# Nanobody design against a VRR-NUC domain-containing protein

Target, a VRR-NUC domain-containing protein: MQNLSEHKHAILFANWLRENNYTFHHSPNETFTKFHNVRRKNTLEGVSKGFPDYCIILKRGSLLFIELKKERGKKGGLNGSKISPEQDNWISQLGNLDNVGAYFAHGFEEAKRIVMECENL

Starting nanobody (numbered sequentially, not by an antibody scheme): EVQLVESGGGLVQPGGSLRLSCAASGRTSGIKIMGWYRQAPGKGRELVAGILTGFGTTGYADSVKGRFTISRDNAKNTLYLQMNSLRPEDTAVYYCAFGRYFPSISNEEAYKYWGQGTLVTVSS

Predicted complex (target, then binder):
Amino acid sequence: MQNLSEHKHAILFANWLRENNYTFHHSPNETFTKFHNVRRKNTLEGVSKGFPDYCIILKRGSLLFIELKKERGKKGGLNGSKISPEQDNWISQLGNLDNVGAYFAHGFEEAKRIVMECENL
Amino acid sequence: EVQLVESGGGLVQPGGSLRLSCAASGRTSGIKIMGWYRQAPGKGRELVAGILTGFGTTGYADSVKGRFTISRDNAKNTLYLQMNSLRPEDTAVYYCAFGRYFPSISNEEAYKYWGQGTLVTVSS
Repeated sequence: MQNLSEHKHAILFANWLRENNYTFHHSPNETFTKFHNVRRKNTLEGVSKGFPDYCIILKRGSLLFIELKKERGKKGGLNGSKISPEQDNWISQLGNLDNVGAYFAHGFEEAKRIVMECENL
Repeated sequence: EVQLVESGGGLVQPGGSLRLSCAASGRTSGIKIMGWYRQAPGKGRELVAGILTGFGTTGYADSVKGRFTISRDNAKNTLYLQMNSLRPEDTAVYYCAFGRYFPSISNEEAYKYWGQGTLVTVSS
């Protein structure tokens, strides 16, 4: 079973974005395929690992990327969630661009809070 | 790991100025917030000033607005706090702190890396 908590949080976040009239796109992370011709085609066309799940146009006129992760555990830990070097590199580079934010968010409430904080900048 | 070392503290007369520096080493890419905290004897630790790396937004405690300026030098991985018009109430240990996750300068829990502190004494 895929992580139902992460899937449910993604639905909650997308619904919240729609309810608040955000323009956004969710690219599902890592389309895995066992077919070598499809994997090679993706590589040749420039598909890369670790690009953030969400791209959001903020109402303040800036760009926000969010990599959605599992909700934190009861003690605030990562709850088995891992940040790959590719994810970390994308978030770091995007977040260093002028007028662009990029963050990891552990669950819907954290993602929502990040959007709200970025709007109030 | 990120390691932070503060410098520039010392004894200064009221009305004087000091400039604090925070040298960062280790994996400094991906840092989102940078800040200065202070802790006076017998008091809790409080935010003095913070900056967001991406958007560049700064924030200050009301007690230091107009007197203190936070800035950074990306080329040297150094954070600064220029403290002007110092008052006896500014006497404290000053800490440099960095965080990776939240765009909230004022959220102390977002700051994961902390320096050892540098003492500023404003004599009265």

All structures and binding outcomes here were predicted by computer, and none was measured in an assay.

## The three CDR loops

The first step changed the nanobody's Gly30 to Asn in CDR1 and Ser104 to Val in CDR3, leaving predicted binding about the same. The starting design had no reliable pose on the target. In the variant, Asn30 hydrogen-bonded to target Asp88 and lay against Ser92, while Val104 touched target Arg113. These contacts brought no evident advantage, so the starting design remained the current lead.

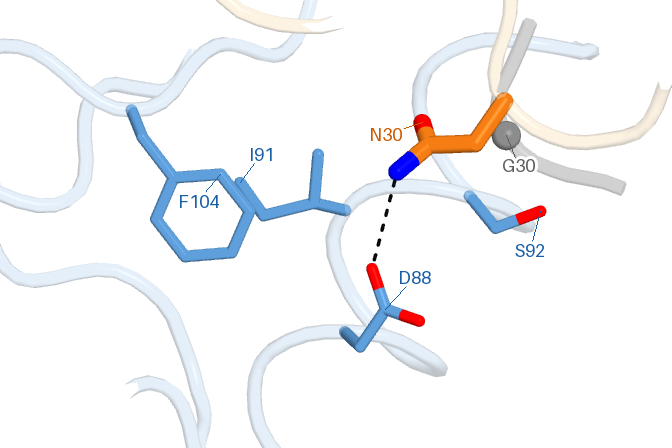
Gly30 to Asn near target Asp88, Ile91, Ser92 and Phe104, with the old side chain gray, the new one orange and target residues blue. In every panel, a dashed line is a polar contact in that particular model; the text follows the consensus of the predictions, so the two can differ.

Next came Leu52 to Tyr in CDR2 and Pro103 to Ile in CDR3, which gave a poorer predicted binder. Neither design could be placed reliably, so contacts could not explain the drop.

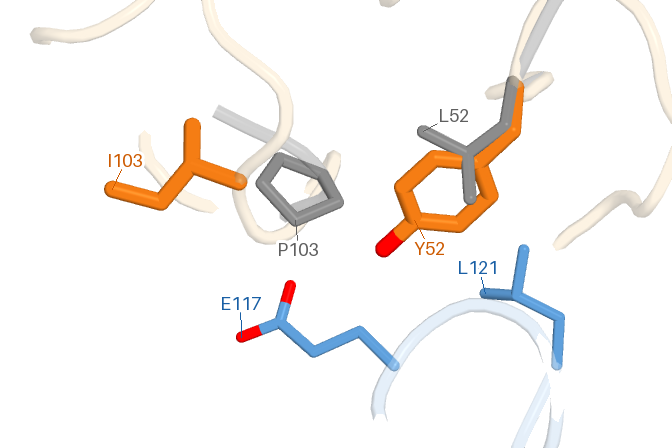
Pro103 to Ile and Leu52 to Tyr with target Glu117 and Leu121, the old binder laid onto the new pose.

Phe55 to Gln in CDR2, paired with Pro103 to Val, was predicted to impair binding. The pair removed an aromatic surface and a proline's backbone constraint, but with the pose still uncertain, neither loss could be blamed.

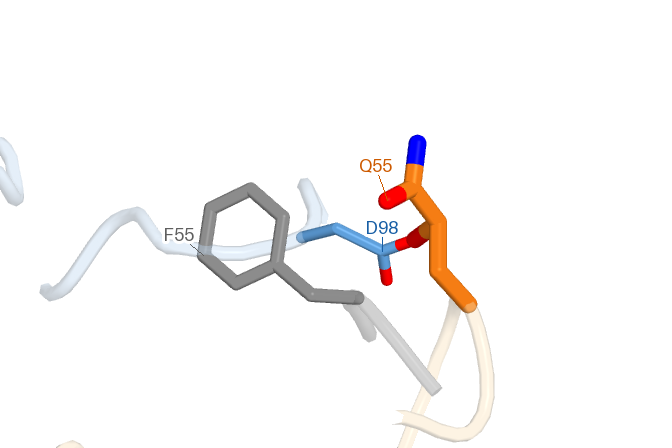
Phe55 to Gln near target Asp98, the old binder laid onto the new pose.

Gly54 to Ser in CDR2 with Pro103 to Leu was expected to reduce affinity. Again no dependable pose emerged. Glycine permits backbone angles that other residues resist, so even serine may have disturbed the loop.

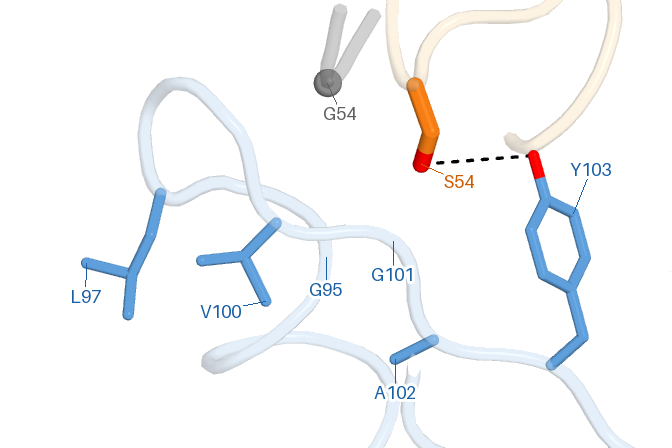
Gly54 to Ser beside target Gly95, Leu97 and Val100 through Tyr103.

The fifth step combined Arg27 to Ile in CDR1 with Leu52 to Gly, and the result was a poorer predicted binder. It stripped a charge from one loop and a hydrophobic side chain from another, with no reliable contacts to show which mattered.

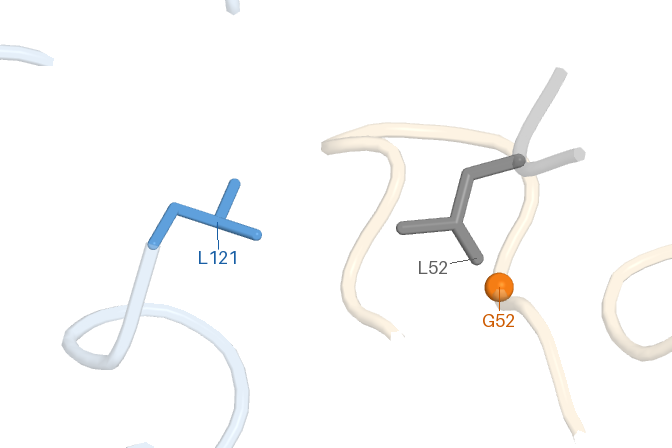
Leu52 to Gly near target Leu121.

Changing Gly54 to Arg and Pro103 to Phe was predicted to impair binding, and the pose stayed unresolved. Every hydrophobic replacement for Pro103 had now accompanied a decline. This suggested that proline helped shape CDR3, although a second mutation was always present.

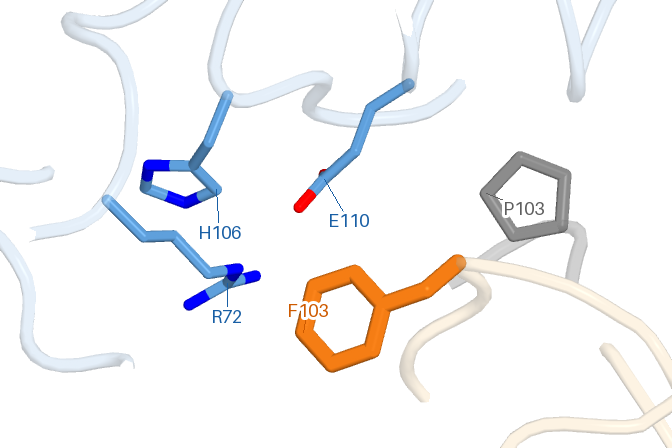
Pro103 to Phe with target Arg72, His106 and Glu110, the old binder laid onto the new pose.

Thr57 to Ser in CDR2 and Asn107 to Glu in CDR3 were together expected to reduce affinity. No trustworthy pose showed what losing a methyl group or adding a charge had done. The starting design was still the current lead.

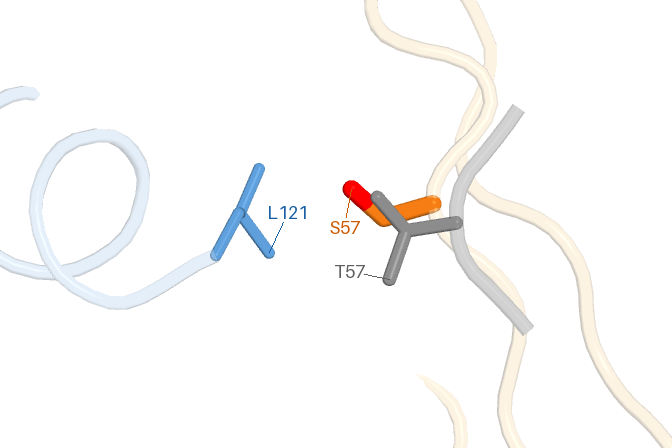
Thr57 to Ser near target Leu121.

## CDR1 and CDR2 at the target surface

Ser29 to Ala in CDR1, together with Thr57 to Phe, produced a better predicted binder. The nanobody now had a credible pose, with Phe57 resting against Leu121, the target's C-terminal residue, and Ala29 just grazing target Ser92. An aromatic ring can cover a leucine more fully than threonine can, making Phe57 the likelier contributor, though it was not tested alone. Both mutations were carried forward.

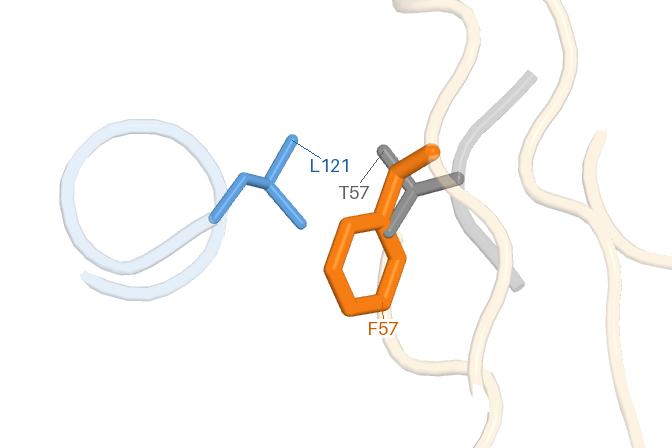
Thr57 to Phe beside target Leu121.

## CDR3 and the loops beside it

The following step, Lys32 to Gln in CDR1 and Phe102 to Tyr in CDR3, was predicted to improve binding. Gln32 kept lysine's hydrogen bonds to the backbone of target Ile91 and Ala102 but gave up its packing against target Tyr103. Phe102 had lain along target Arg113, Ile114 and Glu117. Tyrosine retained the Ile114 packing and hydrogen-bonded to Glu117, a natural partner for its added hydroxyl.

CDR2 also gained contacts: the nanobody's Thr53 and Gly54 formed hydrogen bonds to the backbone of target Gly95, and Phe55 reached target Leu58. The benefit may therefore have been spread over several loops. This variant became the current lead.

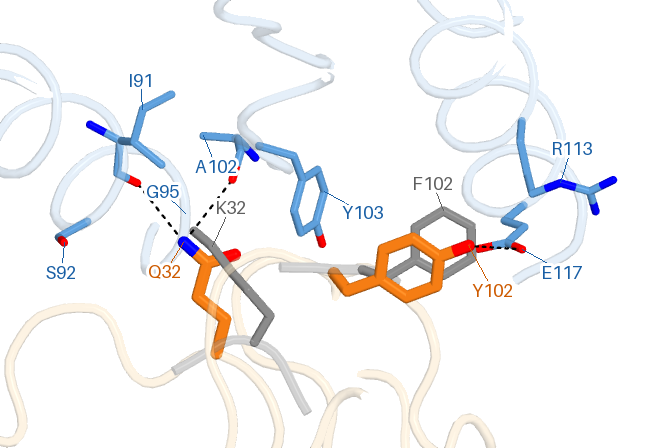
Lys32 to Gln and Phe102 to Tyr among target Ile91, Ser92, Gly95, Ala102, Tyr103, Arg113 and Glu117.

Leu52 to Pro with Tyr101 to Ile in CDR3 was expected to reduce affinity sharply. In the current lead, Leu52 packed against target Leu121, while Tyr101 hydrogen-bonded to target Asp88 and touched Ile91 and Phe104. The variant had no reliable pose. Proline could have distorted CDR2, and isoleucine cannot make tyrosine's side-chain hydrogen bond, so either was a plausible cause. The pair was dropped.

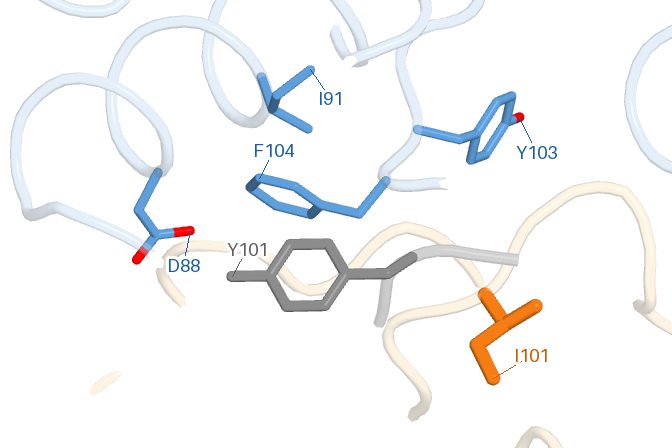
Tyr101 to Ile with target Asp88, Ile91, Tyr103 and Phe104, the variant laid onto the earlier design's pose.

Tyr101 to Ile returned alongside Arg100 to Glu, also in CDR3, and this pair was expected to enhance affinity. Arg100 had made no persistent contact, whereas Glu100 formed a salt bridge with target Arg72. The pose shifted, and Ile101 lay against target Tyr103, Ile114 and Glu117, away from tyrosine's former partners. The first two offered nonpolar surface well suited to isoleucine.

The nanobody's Gln32 traded its earlier hydrogen bonds for one to the backbone of target Phe104. Thr53 lost its bond to target Gly95, the Gly54 backbone bonded to target Tyr103, and Phe55 gained contact with target Leu64. Ile101 was evidently acceptable in this setting, which cast suspicion on Pro52 in the previous step, unless isoleucine depended on having Glu100 beside it. Both mutations joined the current lead.

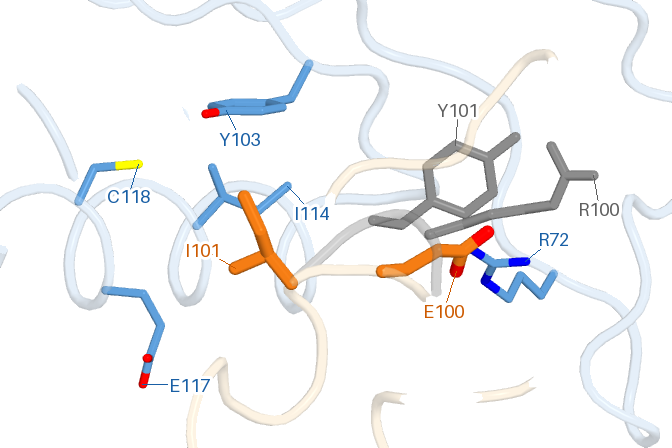
Tyr101 to Ile and Arg100 to Glu with target Arg72, Tyr103, Ile114, Glu117 and Cys118, the old binder laid onto the new pose.

## The target's C-terminal end and neighboring strands

Reverting Phe57 to Thr while changing Ser104 to Leu gave a much poorer predicted binder. Threonine scarcely reached target Leu121, and Leu104 could only rest against target Glu117, where serine had made a hydrogen bond. The nanobody also lost Ile101's packing against Glu117 and the backbone hydrogen bonds from Pro103 to target Arg113 and from Ile105 to Glu117. A new contact between Ala29 and target Asp88 did not compensate. Leucine may have crowded CDR3 away from this helix while the smaller residue 57 loosened CDR2.

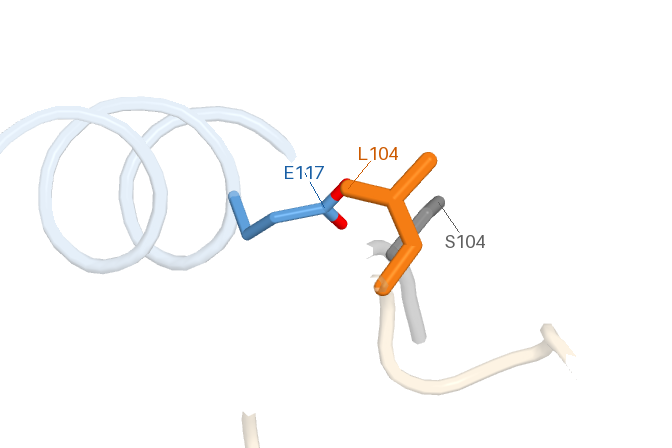
Ser104 to Leu beside target Glu117.

Gly30 to Asp with Phe55 to Trp was predicted to impair binding severely. Gly30 had only brushed target Ile83 and Phe104. Phe55, however, had sat in a largely hydrophobic pocket formed by target Leu58, Ser62, Leu64, Asn99, Val100, Gly101, Tyr103, Cys118 and Leu121, with a backbone-to-backbone hydrogen bond to Val100. The variant could not be placed with confidence. Tryptophan may have been too large for the pocket, and aspartate may have been unwelcome near nonpolar residues.

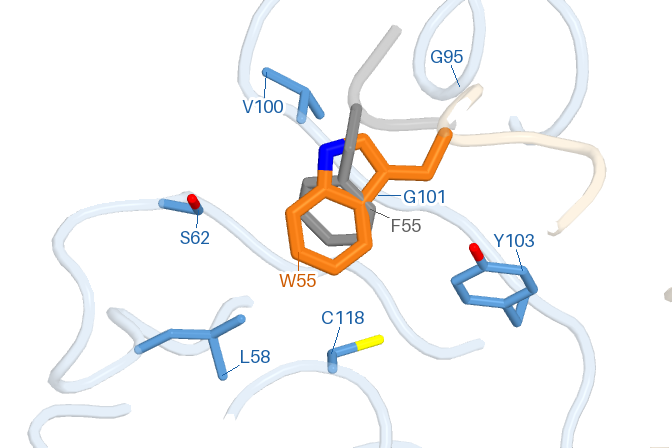
Phe55 to Trp among target Leu58, Ser62, Gly95, Val100, Gly101, Tyr103 and Cys118.

Phe55 to Gln, this time with Tyr102 to Trp, was expected to reduce affinity greatly. No reliable pose remained. A polar amide was probably a poor substitute for the ring in that pocket, consistent with the earlier Gln55 variant. The bulkier residue 102 may also have disrupted tyrosine's packing, which since the pose shift had been against target Glu110 and Arg113.

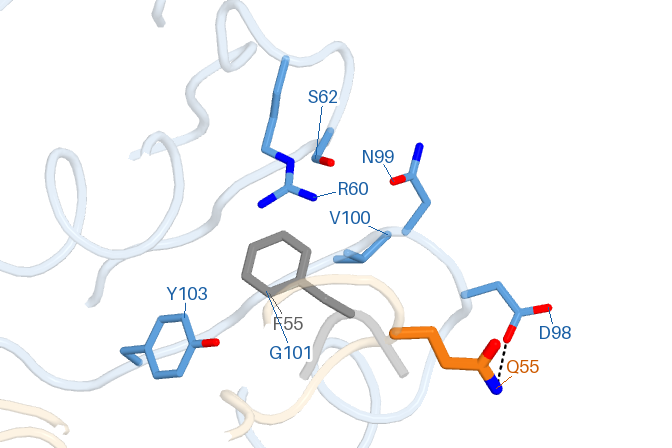
Phe55 to Gln near target Arg60, Ser62, Asp98 through Gly101 and Tyr103.

Mutating Gly30 to Ile and Phe57 to Ser made a poorer predicted binder. Ile30 only grazed target Ile83 and lost glycine's faint contact with target Phe104. Ser57, like threonine before it, hardly met target Leu121, supporting the inference that this position benefited from a large nonpolar side chain.

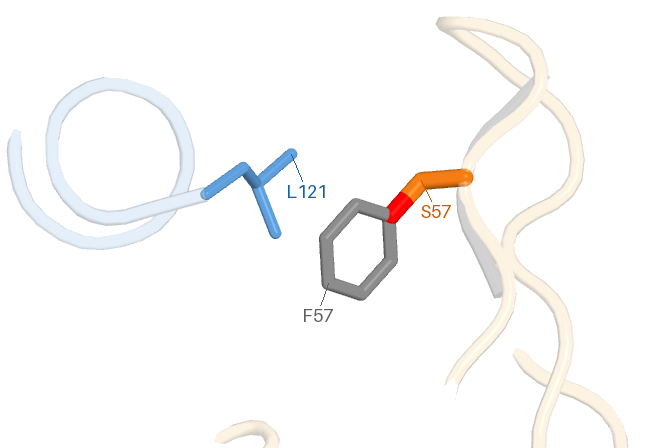
Phe57 to Ser beside target Leu121.

Leu52 to Trp combined with Ile105 to His in CDR3 was predicted to impair binding heavily. Leu52 had packed against target Leu121, and Ile105 had met target Glu117 through both packing and a backbone hydrogen bond. The variant lacked a dependable pose, leaving the cause open. Still, tyrosine, glycine, proline and tryptophan at position 52 had all accompanied declines, suggesting that leucine's size and shape suited the site.

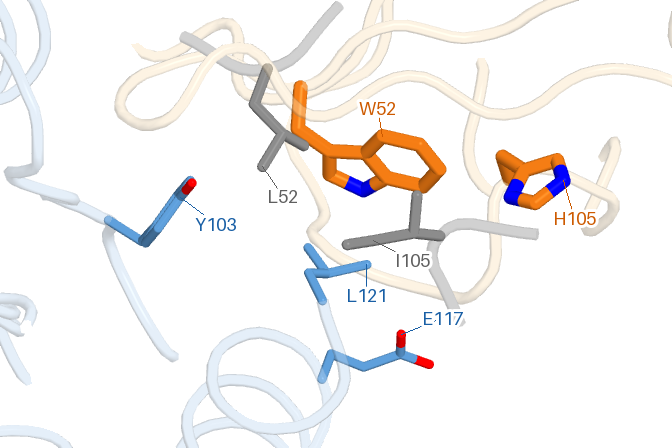
Leu52 to Trp and Ile105 to His with target Tyr103, Glu117 and Leu121.

## What the target favors

The best design came from step 11 and carried Ser29 to Ala, Lys32 to Gln, Thr57 to Phe, Arg100 to Glu, Tyr101 to Ile and Phe102 to Tyr. It was a far better predicted binder than the starting nanobody, although confidence in its interface was only moderate.

Final nanobody: EVQLVESGGGLVQPGGSLRLSCAASGRTAGIQIMGWYRQAPGKGRELVAGILTGFGFTGYADSVKGRFTISRDNAKNTLYLQMNSLRPEDTAVYYCAFGEIYPSISNEEAYKYWGQGTLVTVSS

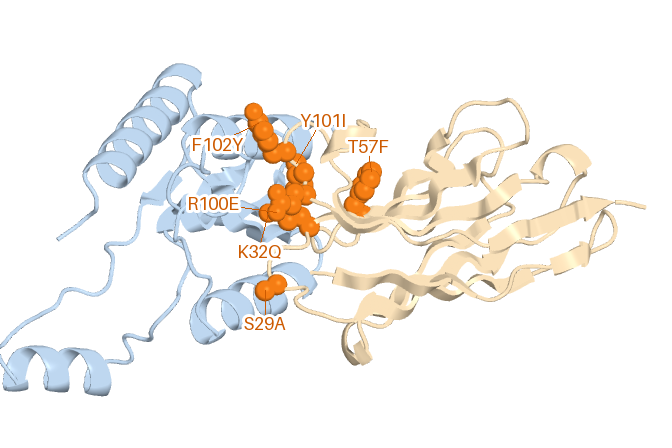
The whole final complex, with the target pale blue, the binder pale orange and side chains that differ from the start as orange spheres.

The predictions favored a hydrophobic anchor in CDR2, with Phe55 in the pocket lined by target Leu58, Leu64, Val100, Tyr103 and Cys118, and Leu52 and Phe57 covering target Leu121. Gly54 added a backbone hydrogen bond to target Tyr103. In CDR1, they favored a small Ala29 against target Ile83 and a hydrogen-bonding Gln32 at the backbone of target Phe104.

In CDR3, the preferred combination was an acidic residue 100 facing target Arg72, an aliphatic residue 101 against target Tyr103 and Ile114, and Tyr102 against target Glu110 and Arg113. The small, polar Ser104 and the backbone of Ile105 both hydrogen-bonded to target Glu117, while the Pro103 backbone engaged target Arg113.

The predictions argued against replacing the nanobody's Leu52, Gly54 or Pro103, and against Gln or Trp at 55, small polar residues at 57, Asp or Ile at 30, Trp at 102, Leu at 104 and His at 105. Because mutations always came in pairs, these preferences were best supported where the pattern recurred, at positions 52, 55, 57 and 103.